# Replacements in an antibody Fv against a bacterial GIY-YIG protein

The target is a bacterial GIY-YIG domain-containing protein. The site spans a strand, neighbouring helices and loops, including the C-terminal tail, and mixes hydrophobic with charged side chains.

Target sequence: MKEPAIYILTNPSHSTLYIGVTSNLAQRIDQHKKKLCNGFSRKYNCTKLVYFESFETMYEAICREKQLKSGSRKKKIQLIEGLNPNWDDLSTLSLS

Starting Fv: VH: QVQLQESGPGLVKPSETLSLTCTVSGFSVYFYYLHWVRQAPGKGLEWLGVIGFFGKTKYNTPFTSRLTISVDTSKNQFSLKLSSVTAADTAVYYCAREQTDAFDHWGQGTLVTVSS VL: EIVLTQSPDFQSVTPKEKVTITCRASQSVGSDLHWYQQKPDQSPKLLIKHASTLQSGIPSRFSGSGSGTDFTLTINSLEAEDAATYYCQQSYSYPLTFGQGTKLEIK

Computed backbone of the complex, before any changes:
């Protein structure tokens, strides 16, 4: 099942927020668990997955990505801290 | 087709634990933020809490000591437990899916009555 | 906690008339304000997302406007099936909150 999504990566100090989009959230999360996502890490020094949001279509996900990229840092922090106030790396968590 | 359906006992005794399950189809509980909302008879809607990916939760302030929301991805279900209930907890309970900040799909609702 | 106050609480309305329902937030919610319709014995139904975005399958007589603290739901030409209770809801911050509801009845 395809899970279009946006996601937010950050560096260890949380000073940089990177917004990405994927057509397959399950695959993207698995790549982070296995540390196979070197391109994002190298370009932005961002290895920590702190937020994601799923959509029915890639069109909706891309629209949200553009909205968040054009929005404030404060808005992105509010999204992260709503359910992830400790800024945990979501790629290392398991759902039981 | 996206569907959510609440199930559980319709009658609960005071001081006991109210327990409900929401069974979903047409999407995976793993990828969505999932909410419980209730409505006392003749009253408005009250948000109870949310469960996100990886079991992360946020609860409405009055319920932080009594409410547990959990998810079972293998059954595609999420659940509500509300402990130490009183008559004030009598309500219709809804499960709902969040899509881009709003509740785009709701269960049919189930009435839970707290009575001796 | 962000309190949403709807006005009016209740309105009896003649078909074909324009109806306006307001929602006022106790602090700015930006555009993170959504509208739901609830008919008797039914679950709520999302009408409008992010203040003004009409959801698929919702008749075009429904519209929304506003930002910050003041929001409006408009029904341009009321139909009999629009008799329901309407709720606003903010998603700007936890806890998520609803307005107290506005009940519309048909004369």
């Amino acid at each position: 099942m395809k899970e279009p999504a946006i996601y937010i990566l950050t560096n260890p100090s949380h000073s940089t927020l990177y917004i990405g989009v994927t057509s397959n959230l399950a695959q993207r999360i698995d790549q982070h668990k296995k540390k196979l996502c070197n391109g994002f890490s190298r370009k932005y020094n961002c290895t920590k997955l702190v937020y994601f949001e799923s959509f029915e279509t890639m069109y909706e996900a891309i629209c949200r990505e553009k909205q968040l990229k054009s929005g404030s840092r404060k808005k992105k922090i509010q999204l992260i801290e709503g359910l992830n106030p400790n800024w945990d790396d979501l790629s290392t968590l398991s759902l039981s | 087709q996206v569907q959510l359906q609440e199930s559980g006992p319709g009658l609960v005794k005071p001081s006991e634990t109210l327990s409900l399950t929401c069974t979903v189809s047409g999407f995976s509980v793993y990828f969505y933020y999932l909410h419980w909302v209730r409505q006392a008879p003749g009253k408005g809607l009250e948000w109870l809490g949310v469960i996100g990916f990886f079991g992360k939760t946020k609860y409405n302030t009055p319920f932080t000591s009594r409410l547990t929301i959990s998810v079972d991805t293998s059954k595609n279900q999420f659940s509500l437990k509300l402990s130490s209930v009183t008559a004030a907890d009598t309500a219709v309970y809804y499960c709902a899916r969040e899509q881009t900040d709003a509740f785009d799909h709701w269960g049919q609702g189930t009435l839970v009555t707290v009575s001796s | 906690e962000i309190v949403l106050t709807q006005s009016p609480d209740f309105q009896s309305v003649t078909p074909k008339e324009k109806v306006t329902i307001t929602c006022r937030a106790s602090q700015s919610v930006g555009s993170d304000l959504h509208w739901y319709q609830q008919k008797p014995d039914q679950s709520p139904k999302l009408l409008i997302k992010h203040a003004s975005t009409l959801q698929s399958g919702i008749p075009s007589r429904f519209s929304g406007s506003g930002s910050g603290t003041d929001f409006t739901l408009t029904i341009n030409s009321l139909e009999a099936e629009d008799a329901a209770t309407y709720y606003c809801q903010q998603s700007y911050s936890y806890p998520l909150t609803f307005g107290q509801g506005t009940k519309l009845e048909i004369k």

None of these antibodies has been made or assayed; structures and binding effects alike are computed. Numbering runs sequentially along each chain, without an antibody scheme.

## Heavy-chain p.Tyr30Leu + p.Thr100Phe

In CDR-H1, Tyr30 rests on target Leu95, and in CDR-H3, Thr100 lies against target Arg64. With leucine and phenylalanine in their places, the binder is predicted to hold the target about as firmly.

Leu30 finds no steady partner, while Phe100 touches target Phe55, Glu60 and Arg64 and hydrogen-bonds through its backbone to Glu53. Gain and loss may cancel, or both may be small. The starting design remains the running best.

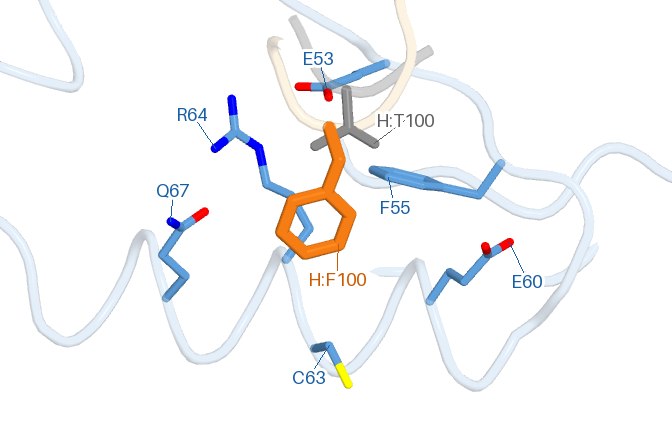
Heavy-chain p.Thr100Phe, with the old side chain gray, the new one orange and target residues, including Phe55, Glu60 and Arg64, blue. Throughout, dashed lines are the polar contacts of just the one model drawn; the text counts only contacts that most of the models share.

## Heavy-chain p.Phe31Tyr + p.Lys58Arg

Heavy-chain Phe31 lies against target Glu3 and Leu25, its backbone bonded to Ser54, while Lys58 in CDR-H2 only grazes target Gly82 and Leu83. The prediction marks this mutant as probably a better binder, and it becomes the running best.

Tyr31 keeps the old contacts and adds target Met1, and Arg58 hydrogen-bonds to the backbone of target Gly82, although light-chain Tyr94 leaves target Leu83. A guanidinium suits an exposed carbonyl near a helix end, but either replacement could account for the gain.

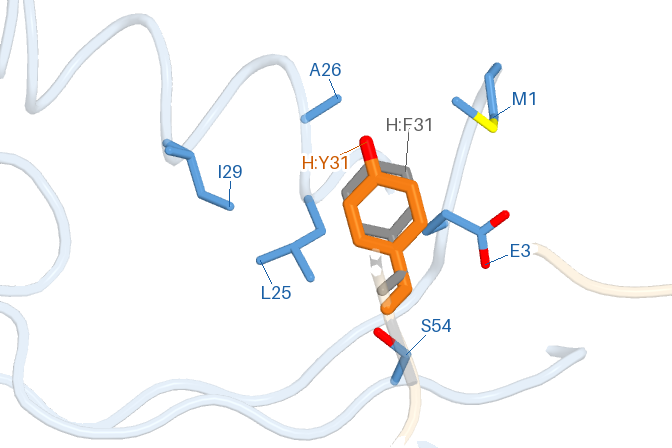
Heavy-chain p.Phe31Tyr beside target Met1, Glu3, Leu25 and Ser54.

## Heavy-chain p.Phe53Ala

Phe53 of CDR-H2, which leans on target Phe52, is cut back to alanine. The computed outcome for binding is essentially no change.

Ala53 still reaches target Phe52, so the ring seems dispensable in this setting. The running best keeps phenylalanine.

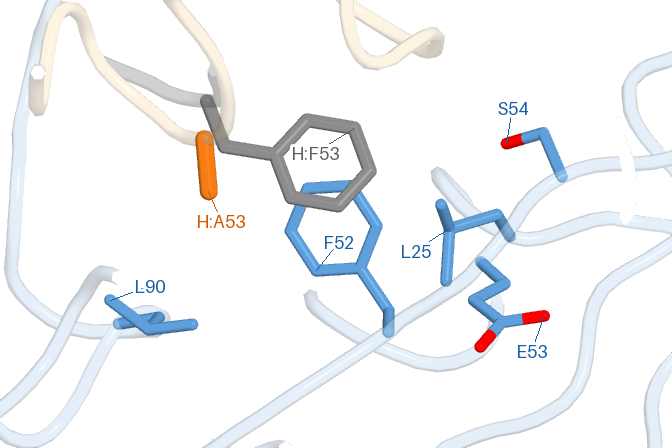
Heavy-chain p.Phe53Ala near target Phe52 and Leu90.

## Heavy-chain p.Phe54Glu + p.Gln99Glu

Heavy-chain Phe54 nestles among target Phe52, Leu90, Leu93, Ser94 and Leu95. Gln99 in CDR-H3 bonds to the backbone of target Ser54 and touches Phe55. With glutamate at both positions, the binder is predicted to hold far less firmly, and the pair is dropped.

The mutant cannot be placed reliably on the target. Burying a carboxylate in a hydrophobic patch is a plausible cost, though Glu99 also brings charge toward an acidic stretch.

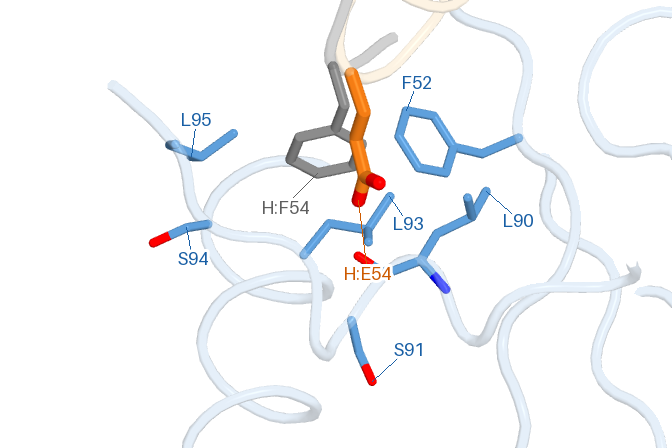
Heavy-chain p.Phe54Glu, overlaid on the earlier design's pose, among target Phe52, Leu90, Leu93 and Leu95.

## Heavy-chain p.Asp101Glu

Asp101 in CDR-H3 forms salt bridges with target Arg64 and Lys75. Lengthening it by one methylene gives what is expected to be a far better binder, and the new running best.

Glu101 keeps both bridges and now also packs against target Arg64 and Leu79. Elsewhere, heavy-chain Tyr33 settles on target Phe52, light-chain Asp32 on target Lys75, and light-chain His50 hydrogen-bonds to target Gln67. The extra reach probably lets the charges pair while the surrounding surfaces sit more snugly.

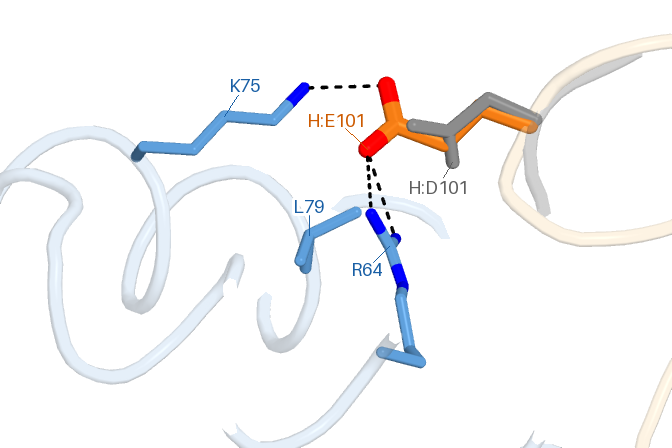
Heavy-chain p.Asp101Glu with target Arg64, Lys75 and Leu79.

## Heavy-chain p.Tyr30Phe + p.Tyr31Gly

In CDR-H1, Tyr30, on target Leu95, loses its hydroxyl, and Tyr31, on target Glu3 and Leu25, its whole side chain. Predicted binding is about the same, and the running best stands.

Phe30 touches target Phe52 and Leu95. Gly31 gives up the packing but still bonds to target Ser54 through its backbone, which may explain the tolerance. Heavy-chain Tyr33 loses its packing on target Phe52, and light-chain His50 its bond to target Gln67.

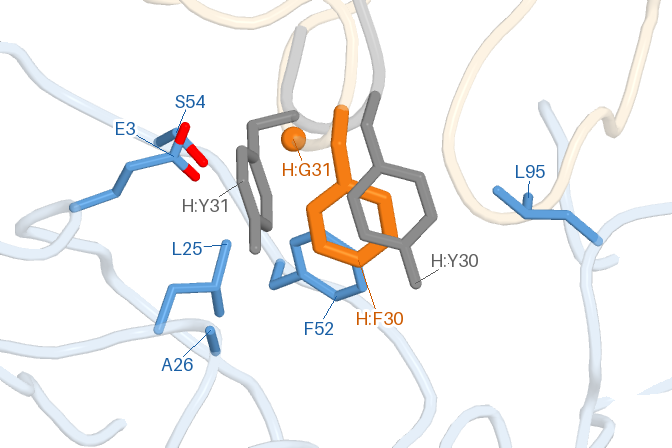
Heavy-chain p.Tyr30Phe + p.Tyr31Gly near target Glu3, Phe52, Ser54 and Leu95.

## Heavy-chain p.Tyr33Gly + light-chain p.Ser91Ile

Heavy-chain Tyr33 bonds to the backbone of target Phe52 and lies against Phe52, Glu53 and Leu83; light-chain Ser91 just brushes target Lys75. With glycine and isoleucine there, the modelled hold is much weaker, and neither is kept.

Both new residues make only glancing contact, and the pose shifts: heavy-chain Tyr31 leaves target Glu3, Leu25 and Ser54 for Phe52 and Ser94. Glycine may loosen CDR-H1, or isoleucine may crowd CDR-L3; this pair cannot distinguish the two.

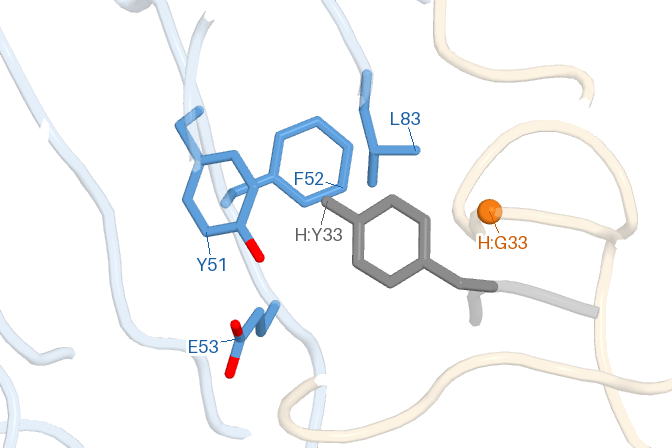
Heavy-chain p.Tyr33Gly facing target Tyr51, Phe52, Glu53 and Leu83.

## Heavy-chain p.Tyr30Met + p.Glu101Trp

Heavy-chain Tyr30 touches target Leu95, and heavy-chain Glu101 bridges target Arg64 and Lys75. By prediction, this mutant is probably a far worse binder, so it is set aside.

Met30 has no lasting contact. Trp101 lies on target Arg64 and hydrogen-bonds to Glu53, but the salt bridges are gone, as is the one from heavy-chain Arg97 to target Glu56. Lost charge pairing is the likeliest cause, though it is not isolated here.

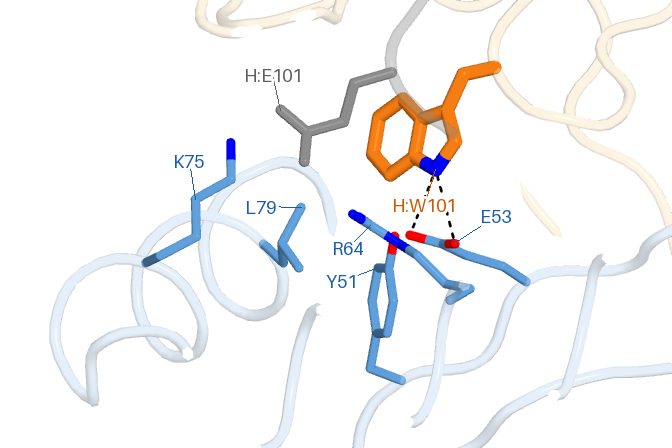
Heavy-chain p.Glu101Trp among target Glu53, Arg64, Lys75 and Leu79.

## Heavy-chain p.Tyr30Val + p.Lys56Phe

Valine replaces heavy-chain Tyr30, on target Leu95, and phenylalanine replaces heavy-chain Lys56, which runs along target Leu83 and Asn84 to pair with Asp88. The computed outcome is a decline, leaving the running best unchanged.

Val30 makes no consistent contact. Phe56 preserves the packing but cannot form the salt bridge, which suggests that the charge matters, although valine may share the cost.

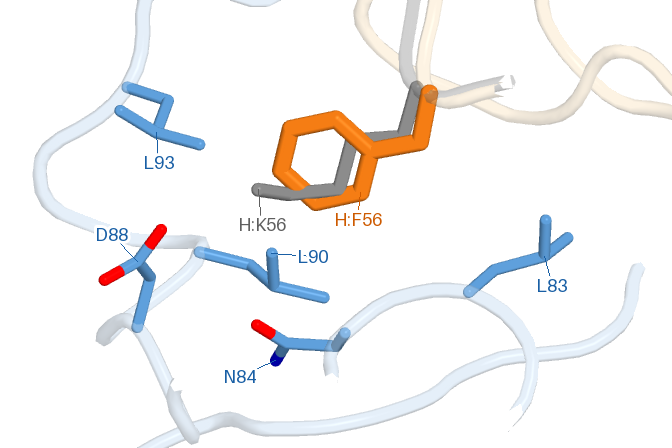
Heavy-chain p.Lys56Phe beside target Leu83, Asn84 and Asp88.

## Heavy-chain p.Arg97Asn + light-chain p.Tyr94Met

Heavy-chain Arg97 pairs with target Glu56, and light-chain Tyr94 covers target Gly82. With asparagine and methionine instead, the binder is expected to hold far less firmly, and the mutant is discarded.

No dependable pose emerges, so there are no new contacts to read. Losing the salt bridge, the flat ring over the glycine, or both could be responsible.

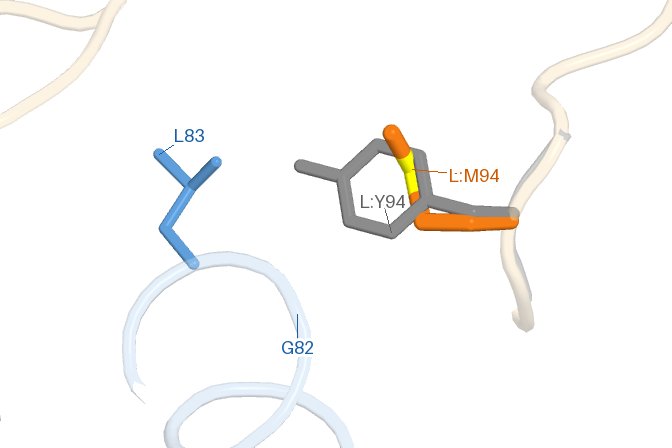
Light-chain p.Tyr94Met, overlaid on the earlier design's pose, next to target Gly82 and Leu83.

## Heavy-chain p.Lys56Trp

Heavy-chain Lys56, which touches target Leu83 and Asn84 and pairs with Asp88, now changes alone. The prediction is a far worse binder, so lysine stays.

Trp56 spreads over target Leu83, Asn84, Asp88, Leu90 and Leu93, but offers the aspartate no counter-charge. Broader packing apparently cannot replace the salt bridge, and the indole's bulk may add to the penalty.

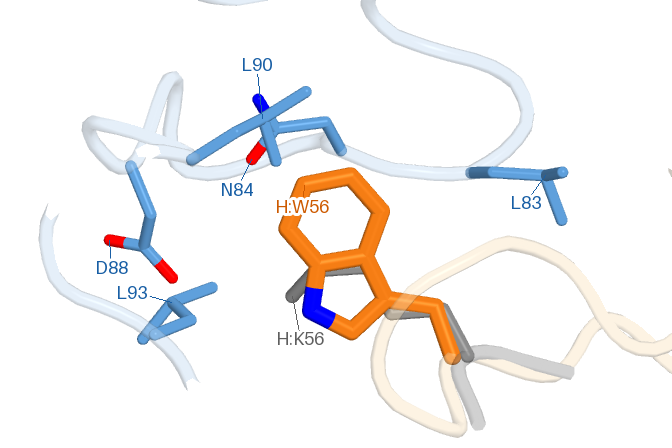
Heavy-chain p.Lys56Trp with target Leu83, Asp88, Leu90 and Leu93.

## Light-chain p.Tyr92Gln + p.Tyr94Glu

Two CDR-L3 rings are replaced: Tyr92, against target Gln78, and Tyr94, against target Gly82. The modelled result is a steep decline in binding, and both tyrosines are retained.

Gln92 hydrogen-bonds to target Gln78, while Glu94 scarcely reaches Gly82, and heavy-chain Arg58 gains packing on target Gly82 and Leu83. Flexible polar side chains probably cover this helix poorly, and Glu94 adds a charge with no evident partner on the target.

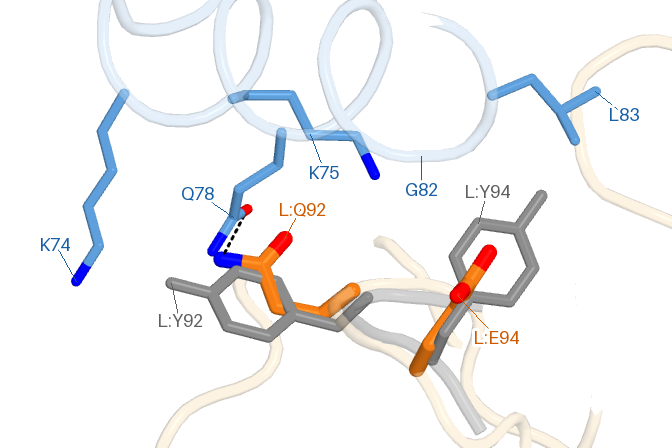
Light-chain p.Tyr92Gln + p.Tyr94Glu along target Gln78, Gly82 and Leu83.

## Heavy-chain p.Tyr33Asn

Heavy-chain Tyr33 contacts target Phe52, Glu53 and Leu83 and bonds to the strand backbone. With asparagine there, the binder is predicted to hold about as firmly, and the running best stands.

Asn33 merely skims target Leu83, so the contacts do not explain the tolerance. It does suggest that losing this ring was not enough by itself to cause the drop in the glycine and isoleucine mutant.

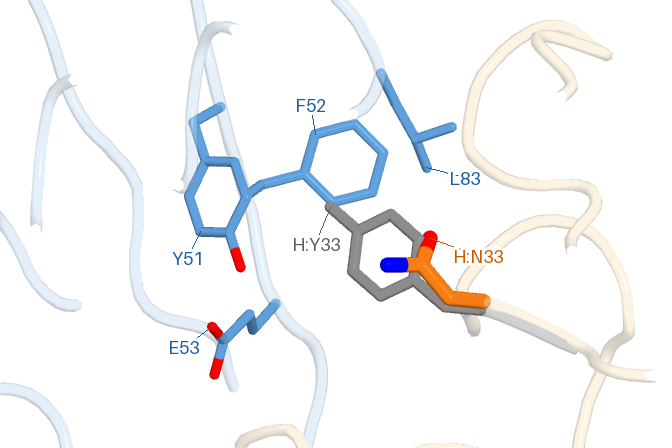
Heavy-chain p.Tyr33Asn opposite target Phe52, Glu53 and Leu83.

## Heavy-chain p.Tyr31Leu + p.Phe53Met

Heavy-chain Tyr31 rests on target Glu3 and Leu25, and in the running best heavy-chain Phe53 meets target Tyr51, Phe52, Leu83, Asn84 and Leu90. This mutant is computed to be probably a better binder and takes over as the running best.

Leu31 retains target Glu3 and the backbone bond to Ser54, and Met53 keeps all its partners except target Phe52. Heavy-chain Phe54 gains target Ile29, and light-chain Tyr94 regains target Leu83. Slimmer side chains may let their neighbours seat better, but the credit belongs to the pair.

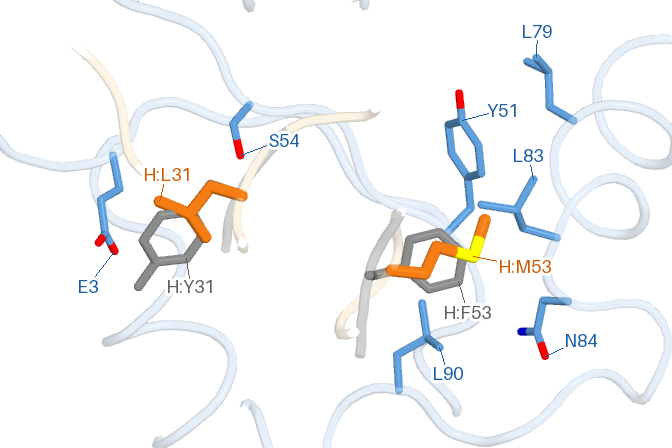
Heavy-chain p.Tyr31Leu + p.Phe53Met with target Glu3, Tyr51, Leu83 and Leu90.

## Heavy-chain p.Tyr33Ile

Heavy-chain Tyr33, still on target Phe52, Glu53 and Leu83, becomes isoleucine. Predicted binding hardly changes, and tyrosine is carried forward.

Ile33 holds only target Leu83. Heavy-chain Tyr32 and Thr73 pick up target Glu56 and Leu95 respectively, while heavy-chain Met53 loses target Asn84 and light-chain Tyr94 loses target Leu83. These exchanges may roughly balance.

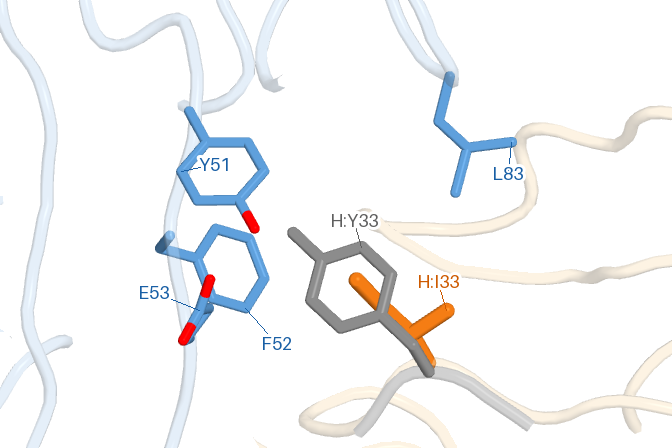
Heavy-chain p.Tyr33Ile near target Phe52, Glu53 and Leu83.

## Heavy-chain p.Gly52Tyr + light-chain p.Tyr92Thr

Heavy-chain Gly52 only grazes target Leu83, and light-chain Tyr92 lies on target Gln78. With tyrosine and threonine in their places, the binder is modelled as holding much less firmly, so neither is adopted.

The new Tyr52 presses on target Phe52 and Leu83, heavy-chain Met53 trades target Tyr51 and Asn84 for Phe52, and light-chain Thr92 almost loses target Gln78. Crowding in CDR-H2 and thinner light-chain contact are both plausible causes.

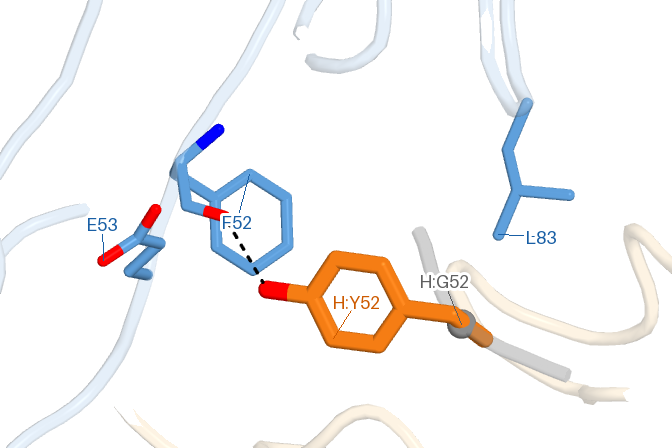
Heavy-chain p.Gly52Tyr beside target Phe52, Glu53 and Leu83.

## Heavy-chain p.Tyr30Leu + p.Thr100Ser

Heavy-chain Tyr30 touches target Leu95, and heavy-chain Thr100 touches target Phe55 and Arg64. The prediction reads as probably a neutral change, and the running best stays.

This time Leu30 reaches target Leu95, while Ser100 makes only faint contact. Heavy-chain Phe54 leaves target Ile29, and heavy-chain Gln99 loses its bond to target Ser54, suggesting that these contacts contribute little here.

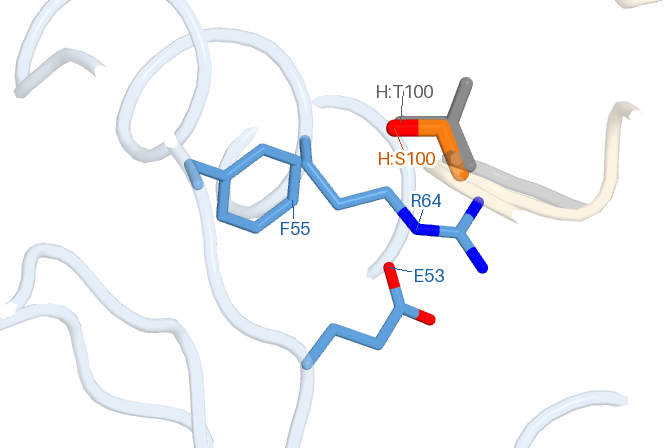
Heavy-chain p.Thr100Ser with target Glu53, Phe55 and Arg64.

## Heavy-chain p.Tyr32Leu + light-chain p.Tyr92His

Leucine replaces heavy-chain Tyr32, on target Ser54, and histidine replaces light-chain Tyr92, on target Gln78. The computed outcome is no real change, and the pair is not carried forward.

Leu32 largely withdraws, but heavy-chain Phe27 gains target Ser54, Phe55 and Glu56, perhaps compensating. His92 hydrogen-bonds to target Gln78 and, as a ring, may stand in adequately for tyrosine.

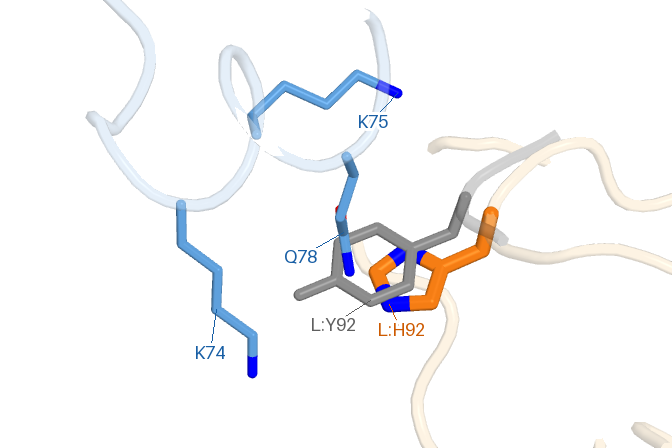
Light-chain p.Tyr92His near target Lys74, Lys75 and Gln78.

## Heavy-chain p.Phe31Leu + p.Phe53Met + p.Lys58Arg + p.Asp101Glu

The highest-ranked design differs from the start by these four replacements, with the light chain unchanged. It is predicted to bind far better than the start, with a confidently modelled interface.

Final Fv: VH: QVQLQESGPGLVKPSETLSLTCTVSGFSVYLYYLHWVRQAPGKGLEWLGVIGMFGKTRYNTPFTSRLTISVDTSKNQFSLKLSSVTAADTAVYYCAREQTEAFDHWGQGTLVTVSS VL: EIVLTQSPDFQSVTPKEKVTITCRASQSVGSDLHWYQQKPDQSPKLLIKHASTLQSGIPSRFSGSGSGTDFTLTINSLEAEDAATYYCQQSYSYPLTFGQGTKLEIK

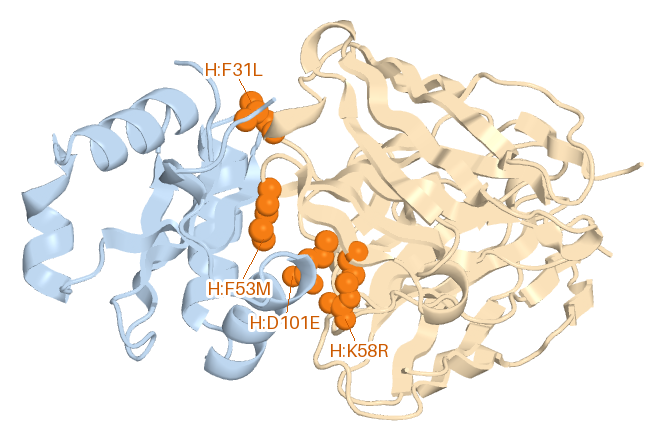
The whole final complex, with the target pale blue, the binder pale orange and the side chains that differ from the start as orange spheres.

## What this target wants from a binder

The predictions favor matched charges around a hydrophobic centre. The clearest cases are heavy-chain 101, where glutamate serves target Arg64 and Lys75 much better than aspartate, and heavy-chain 56, where lysine pairs with target Asp88. Heavy-chain Arg97 and light-chain Asp32 also form salt bridges, though neither is tested alone.

At the centre, they favor hydrophobic heavy-chain Met53 and Phe54 against target Tyr51, Phe52, Leu83, Leu90 and Leu93. Along the helix bearing target Gln78 and Gly82, they favor rings at light-chain 92 and 94, with heavy-chain Arg58 as a hydrogen-bond donor. These preferences rest mostly on paired replacements. Heavy-chain 30 to 33 and 100 each accept some variation, with position 31 holding target Ser54 through its backbone.

The predictions argue against trading a salt bridge for aromatic bulk, even when the new residue touches more of the target. With less certainty, they also disfavor acids at heavy-chain 54 and 99 or light-chain 94, bulk at heavy-chain 52, and glycine at heavy-chain 33 combined with isoleucine at light-chain 91.